A binder for this universal stress protein from Chitinophagaceae faces a mixed surface, mostly loops, where charged and polar groups lie among a few hydrophobic side chains. It must bury greasy surface without stripping water from charges that it cannot pair.

Target sequence: MTNILVPTDFTAYSLMMAEQAMKNGNYEKCNIVLFHAFQPPVSPLDMLGAGHRDPSCELMSEPFRQACKQLKDSHGSRINKIIVRCMTGSTRSVFRNFVEANDIDLIYCPEDYYFKPVHDRSVDPQFLFKKCGVPVLKSGVRKTEPVYEQPFMPSFPMAAQ

Starting binder, a 74-residue minibinder: HHPVYLSPDEIKELFRQYYLMNPDYQEDEDDDEIDELAEMMFQLMLRMKHIVVPEEDLPELREGSVRIIRQLRQ

Backbone model:
Amino acid sequence: MTNILVPTDFTAYSLMMAEQAMKNGNYEKCNIVLFHAFQPPVSPLDMLGAGHRDPSCELMSEPFRQACKQLKDSHGSRINKIIVRCMTGSTRSVFRNFVEANDIDLIYCPEDYYFKPVHDRSVDPQFLFKKCGVPVLKSGVRKTEPVYEQPFMPSFPMAAQ
Amino acid sequence: HHPVYLSPDEIKELFRQYYLMNPDYQEDEDDDEIDELAEMMFQLMLRMKHIVVPEEDLPELREGSVRIIRQLRQ
Repeated sequence: MTNILVPTDFTAYSLMMAEQAMKNGNYEKCNIVLFHAFQPPVSPLDMLGAGHRDPSCELMSEPFRQACKQLKDSHGSRINKIIVRCMTGSTRSVFRNFVEANDIDLIYCPEDYYFKPVHDRSVDPQFLFKKCGVPVLKSGVRKTEPVYEQPFMPSFPMAAQ
Repeated sequence: HHPVYLSPDEIKELFRQYYLMNPDYQEDEDDDEIDELAEMMFQLMLRMKHIVVPEEDLPELREGSVRIIRQLRQ
């Protein structure tokens, strides 16, 4: 069983990356670990708000949970589970410990990865991935053939204004 | 969230204090990663503190953040 870490912004973008990660190699079966890192609050004033709570609870929307389930069900022969694991911290030392604790075999982060913070305390994962002790794969699926891809669409059709 | 406007000198002092308050950043001795560390810390600090920086000030502040870390590691 191969454990693949994929950065998540809790949107369909990260699920597209998870699908690309699974397709990138000849993994008979894999676990997908959707990763997000949060810096802890840096001052007492930051802690007086809701900054004490784990932001992942607020970011794990029901549409996102359903999209994870659909991705897993669509690839049930190759994906064993999709789980979300958050790290508290922003240093490479803490990330190396996270990699070991979660038995991460490799990281998928494509060359065109774009970090868009979804929380004020979100940490850019690209900094963490350097010198982390496991391979970082940056290649996506080949685009040399036209393929009908199922779009990761919202539950609503494309709307008029 | 309400934006915070600070001078470049005030931002550099906040960055210095942010680095000093986070000893885990001081564990790495590799000078090759200072530029990347400074950029990650700078963007994270601005976002967490809701600091708005005019685009014309960004080059000075990015260079300043790298210089601050290099000076503090000497």

Every structure and outcome here is computed, and none rests on a measurement. Each candidate makes one or more swaps in the working design, the best binder so far, and is judged against it.

## Candidate 1

Problem: Is M48L predicted to weaken binding?

Solution: Yes, greatly. In binder helix 3, M48 lies against target Q39, V42 and R121; with leucine, the complex cannot be modelled reliably. A slender, flexible methionine probably fits where a branched side chain cannot.

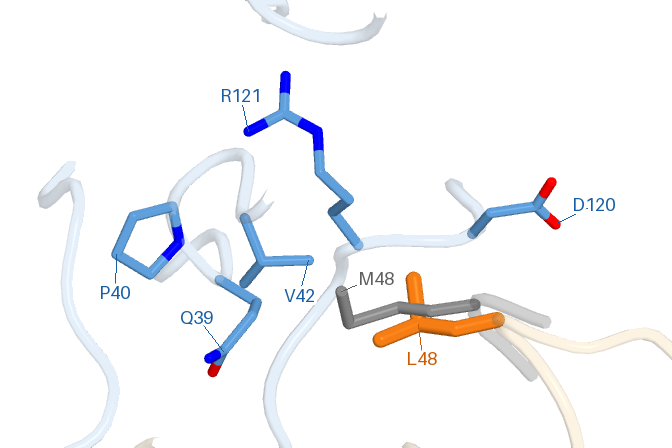
M48L near target Q39, V42 and R121, with the old side chain gray, the new one orange and target residues blue. Dashes in these pictures mark polar contacts in a single prediction; the discussion ignores those that don't recur across predictions.

## Candidate 2

Problem: Is predicted binding diminished in the E33Q variant?

Solution: Yes, diminished. Loop residue E33 forms a salt bridge with target R92, which glutamine reduces to a hydrogen bond. Binder Y18 also leaves target V42. The amide seems to surrender the charge attraction with nothing in return.

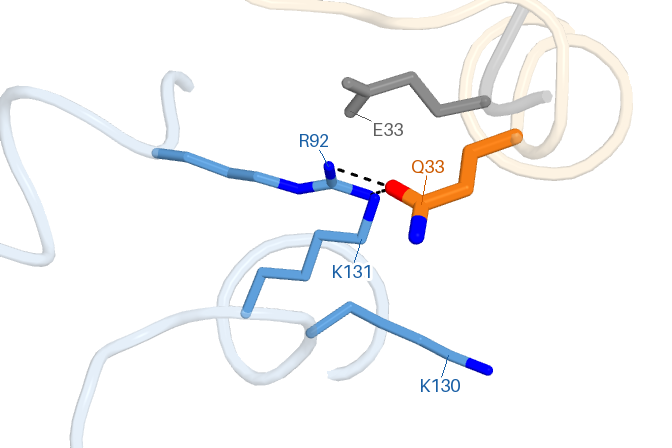
E33Q near target R92, K130 and K131.

## Candidate 3

Problem: What does H50G do to predicted affinity?

Solution: It lowers it. H50, in the loop after helix 3, hydrogen-bonds to target D120. Glycine offers no such contact and may loosen the loop. Binder E36 also stops resting on target F127.

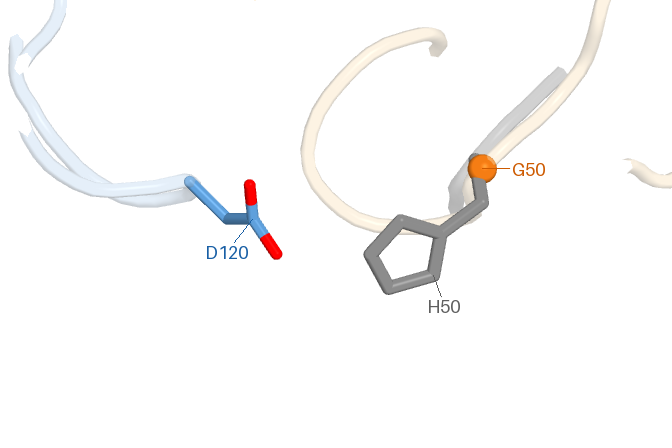
H50G near target D120.

## Candidate 4

Problem: Are E27M, D30Y and M48L together predicted to improve on the working design?

Solution: No, they are a large step backward, with no dependable binding geometry. Originally, E27 in helix 2 grazes target S93, and loop residue D30 pairs with target K131. M48L is very damaging alone, so the other swaps cannot be judged.

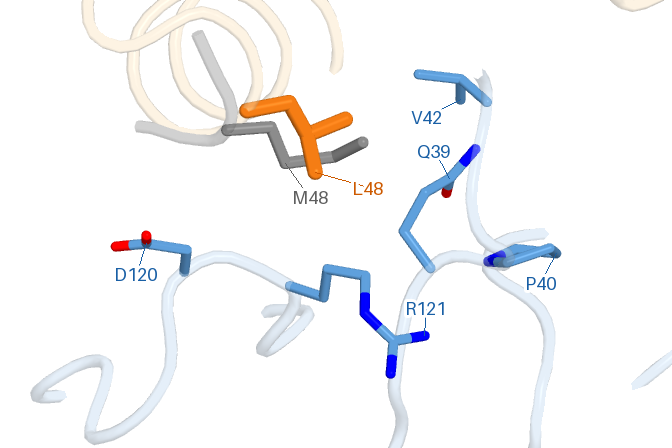
M48L near target Q39, V42 and R121.

## Candidate 5

Problem: Does R47K make a weaker binder in the prediction?

Solution: Yes, much weaker, and its placement becomes uncertain. R47 in helix 3 lies against target P117 and D120 and hydrogen-bonds to the backbone of target D120 and S122. Lysine keeps the charge but probably cannot reproduce the bonds of arginine's broad, flat guanidinium group.

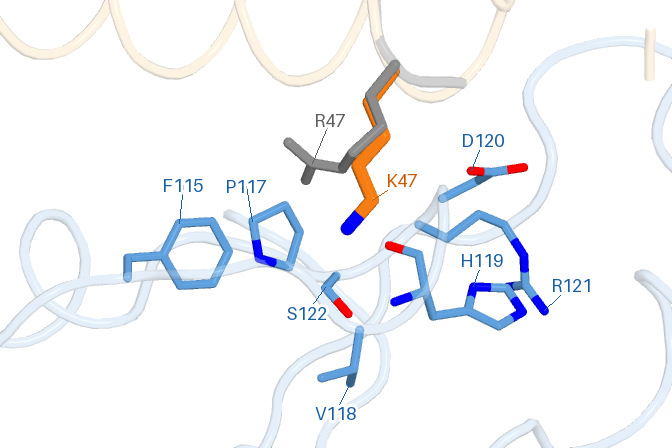
R47K laid onto the earlier design's pose, near target P117, D120 and S122.

## Candidate 6

Problem: Is binding expected to diminish with D30M?

Solution: Yes. The loop trades its salt bridge to target K131 for a hydrophobic contact with target F127, while binder Y25 gains a hydrogen bond to target Q39. These gains apparently do not repay the lost ion pair.

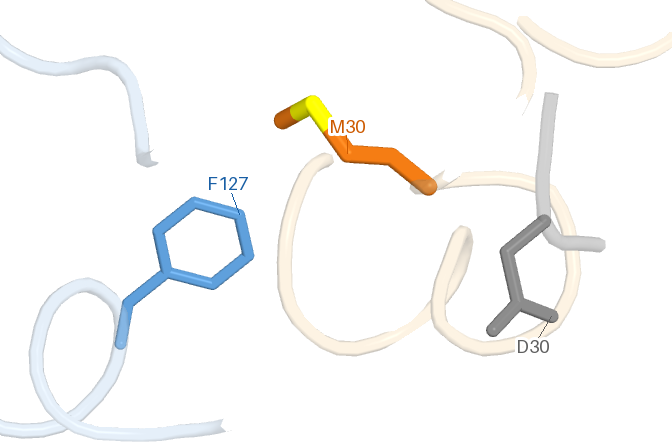
D30M near target F127, with the old binder laid onto the new pose.

## Candidate 7

Problem: What do L44M, R47K and M48L do to computed affinity?

Solution: They lower it sharply, leaving no trustworthy model of the complex. L44 normally sits against target Q39 and R121, on the same face of helix 3 as the other two. R47K and M48L are each very costly alone, which hides any effect of L44M.

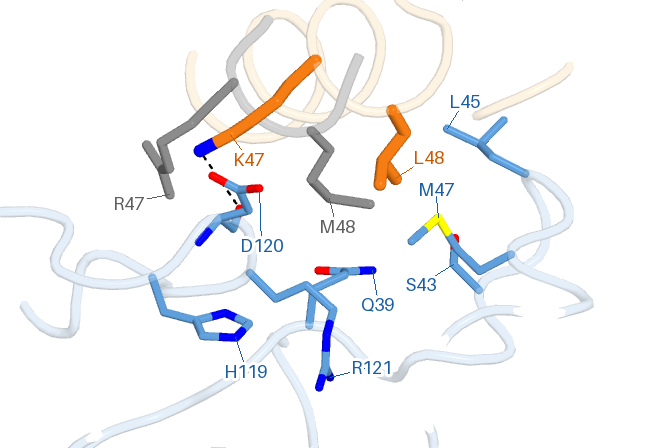
R47K and M48L near target Q39, H119, D120 and R121.

## Candidate 8

Problem: Is the E33L variant predicted to be an improvement?

Solution: Yes, and it becomes the working design. Leucine gives up the salt bridge to target R92 and nestles against target R92, K130 and K131. Binder D28 now pairs with that arginine instead of binder E36, and binder M40 reaches target V123. Binder Y18 and N22 lose their contacts with target V42 and Q39, respectively.

Arginine and lysine carry their charges on hydrocarbon stems. Leucine probably covers these better than polar glutamine does, while a neighbouring acid attends to the charge.

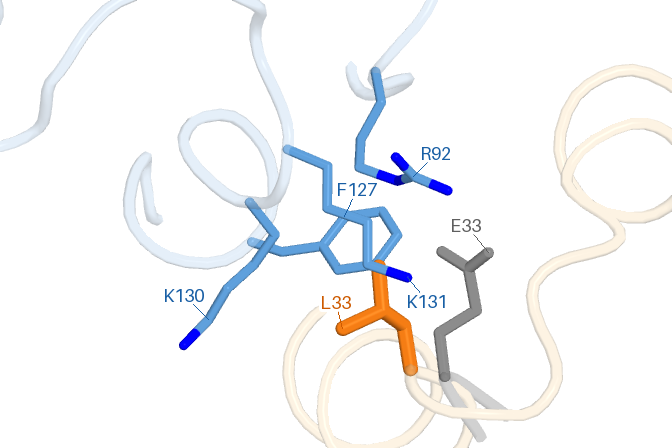
E33L near target R92, F127, K130 and K131.

## Candidate 9

Problem: Is M40I predicted to weaken binding?

Solution: Yes, greatly. M40 in helix 3 spans target S90, V123 and F127; isoleucine keeps only F127 and meets target D124. Binder L44 loses target R121, and new contacts from binder Y25, L33 and E36 do not compensate. Branching next to the backbone may disturb how the helix sits.

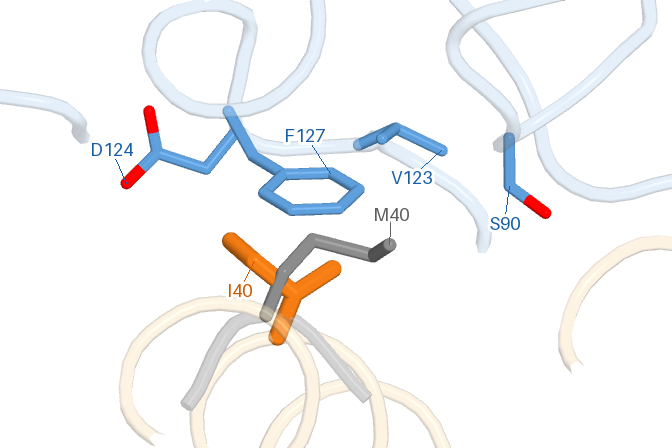
M40I near target S90, V123, D124 and F127.

## Candidate 10

Problem: Is predicted binding diminished by L33M, L37F and L44M together?

Solution: Yes, severely, and no reliable arrangement emerges. L33 covers the target's basic patch, L37 in helix 3 meets target F127, and L44 touches target Q39, R121 and V123. All remain hydrophobic, so shape probably matters, but no single swap can be blamed.

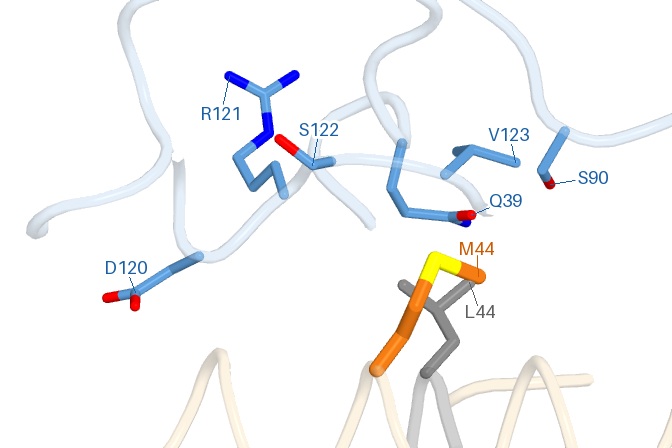
L44M near target Q39, R121 and V123.

## Candidate 11

Problem: What does M40N do to predicted affinity?

Solution: Nothing meaningful, so methionine stays. Asparagine keeps the contact with target F127 while giving up target S90 and V123. Those lost contacts therefore seem not to explain isoleucine's penalty; its shape is the likelier cause.

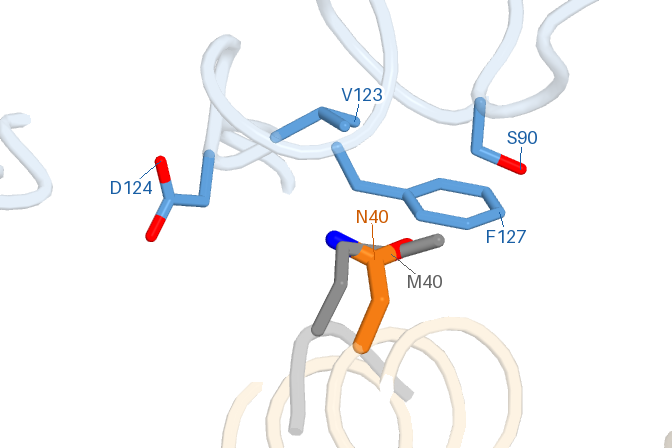
M40N near target S90, V123, D124 and F127.

## Candidate 12

Problem: Is D32E predicted to improve on the working design?

Solution: Yes, and it is carried forward. Loop residue D32 only brushes target K131, whereas glutamate forms a salt bridge with it. The extra methylene presumably brings the same charge within reach.

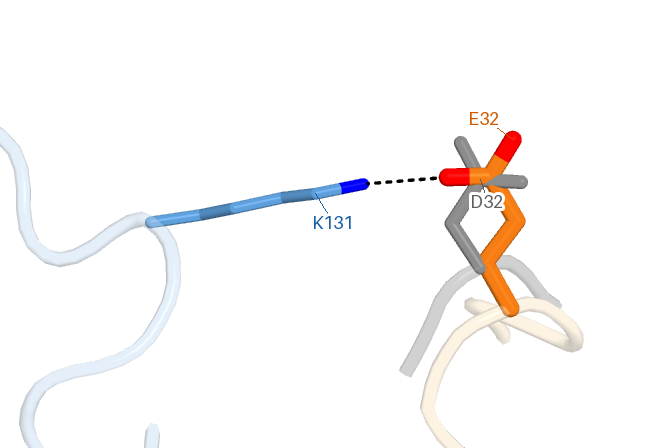
D32E near target K131.

## Candidate 13

Problem: Does K49F make a weaker binder in the prediction?

Solution: Yes, weaker. K49 in helix 3 has no lasting contact with the target, while phenylalanine settles against target V42. That added contact does not explain the decline.

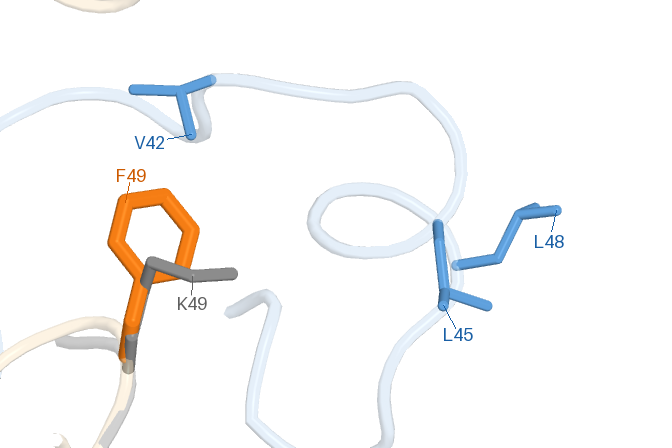
K49F near target V42, L45 and L48.

## Candidate 14

Problem: Is binding expected to diminish with D24A?

Solution: No, it is about the same, and the swap is not kept. Either side chain at this helix 2 position just skims target T91, so the carboxylate appears to contribute little.

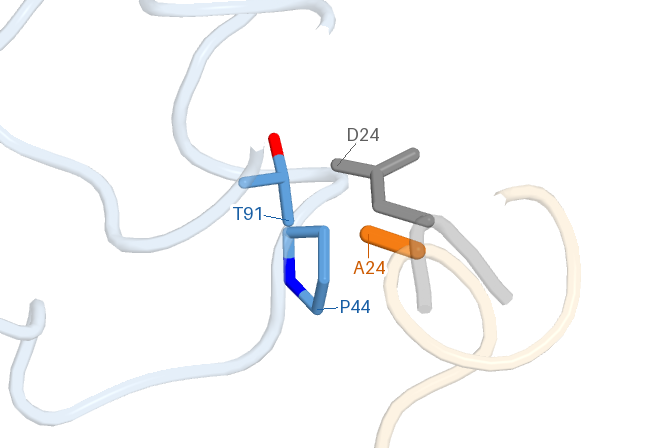
D24A near target P44 and T91.

## Candidate 15

Problem: What do D9E, Q17L and K49F do to computed affinity?

Solution: They lower it. The helix 1 positions, 9 and 17, make no lasting target contact before or after, and F49 now only grazes target D46. Binder Y18 gains target V42, while binder L44 loses target V123. K49F, unfavorable alone, could account for the result.

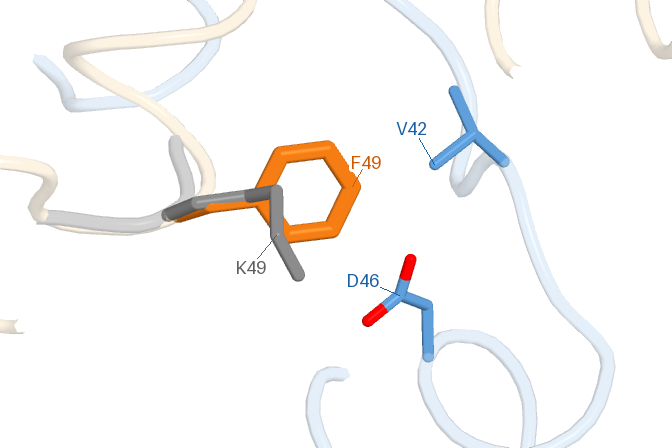
K49F near target V42 and D46, with the old binder laid onto the new pose.

## Candidate 16

Problem: Is the F42L variant predicted to be an improvement?

Solution: No, it is roughly equal, and the working design stands. Although position 42 belongs to helix 3, neither side chain engages the target, which plausibly explains the tolerance.

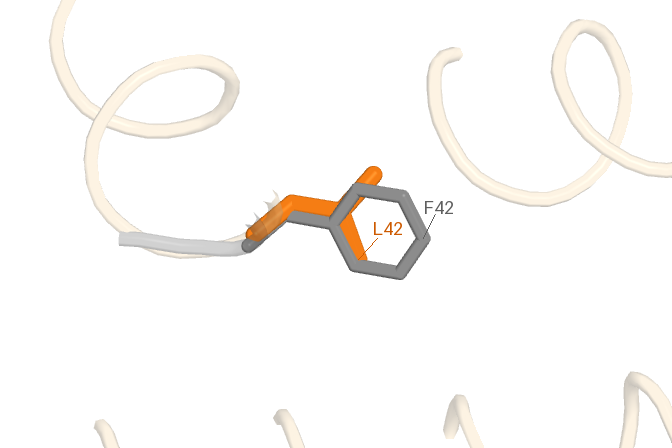
F42L, with no target residue close enough to draw.

## Candidate 17

Problem: Are Y18L, M21I and D24S together predicted to weaken binding?

Solution: Yes, greatly. In helix 1, Y18 grazes target Q39 and M21 makes no lasting contact; both replacements skim target V42. S24 sits more closely against target T91 than aspartate does. These small changes neither explain so large a loss nor single out a swap.

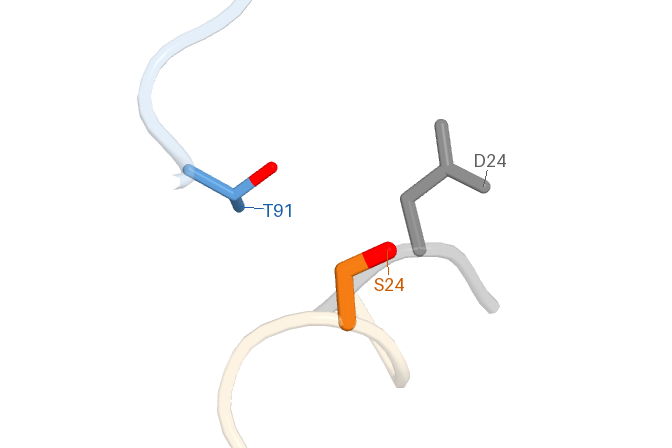
D24S near target T91.

## Candidate 18

Problem: Is predicted binding diminished by D31E, F42L and D57Y together?

Solution: No, it is enhanced, and all three are kept. These positions, in the loop, helix 3 and helix 4 respectively, make no lasting target contact before or after, though binder L33 regains its contact with target K131. The benefit may be indirect. F42L is neutral alone, and no individual swap can be credited.

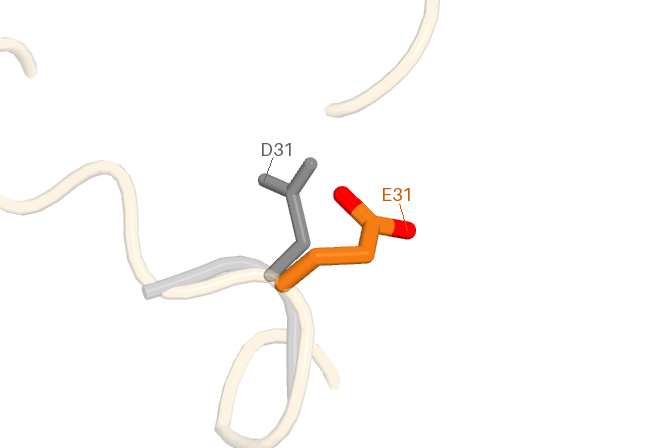
D31E, with no target residue close enough to draw.

## What the target wants

The best design carries D31E, D32E, E33L, F42L and D57Y, and is predicted to bind far better than the start, with a confidently modelled interface.

Final sequence: HHPVYLSPDEIKELFRQYYLMNPDYQEDEDEELIDELAEMMLQLMLRMKHIVVPEEYLPELREGSVRIIRQLRQ

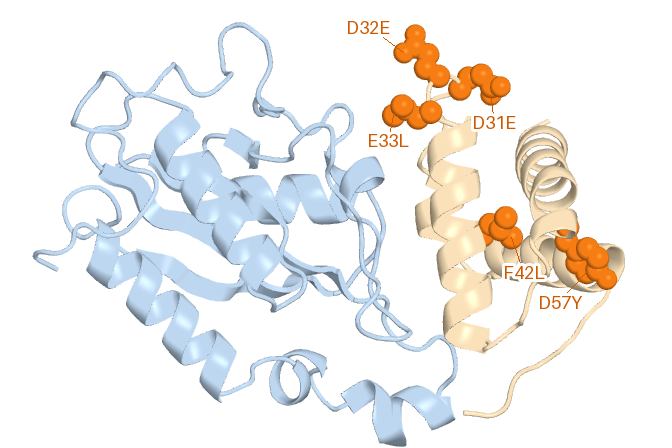
The final complex, with the target pale blue, the binder pale orange and side chains that differ from the start as orange spheres.

The predictions favor a binder anchored by helix 3, with arginine at 47 bonding to the backbone of target D120 and S122, and methionine at 48 against target Q39 and R121. Binder L44 meets target Q39, R121 and V123, while binder E36, L37 and M40 gather around target F127. Binder Y25 adds a hydrogen bond to target S90, though it is never varied.

At target R92, K130 and K131, the predictions favor hydrophobic cover ringed by acids: leucine at binder position 33, with D28, D30 and the longer E32 supplying salt bridges. They also prefer histidine to glycine at binder position 50, although its hydrogen bond does not feature in the final interface.

They disfavor glutamine at binder position 33, replacing the acid at 30 with methionine, and phenylalanine at 49. Above all, they warn against seemingly conservative swaps on the binding face of helix 3: isoleucine at 40, lysine at 47 and leucine at 48.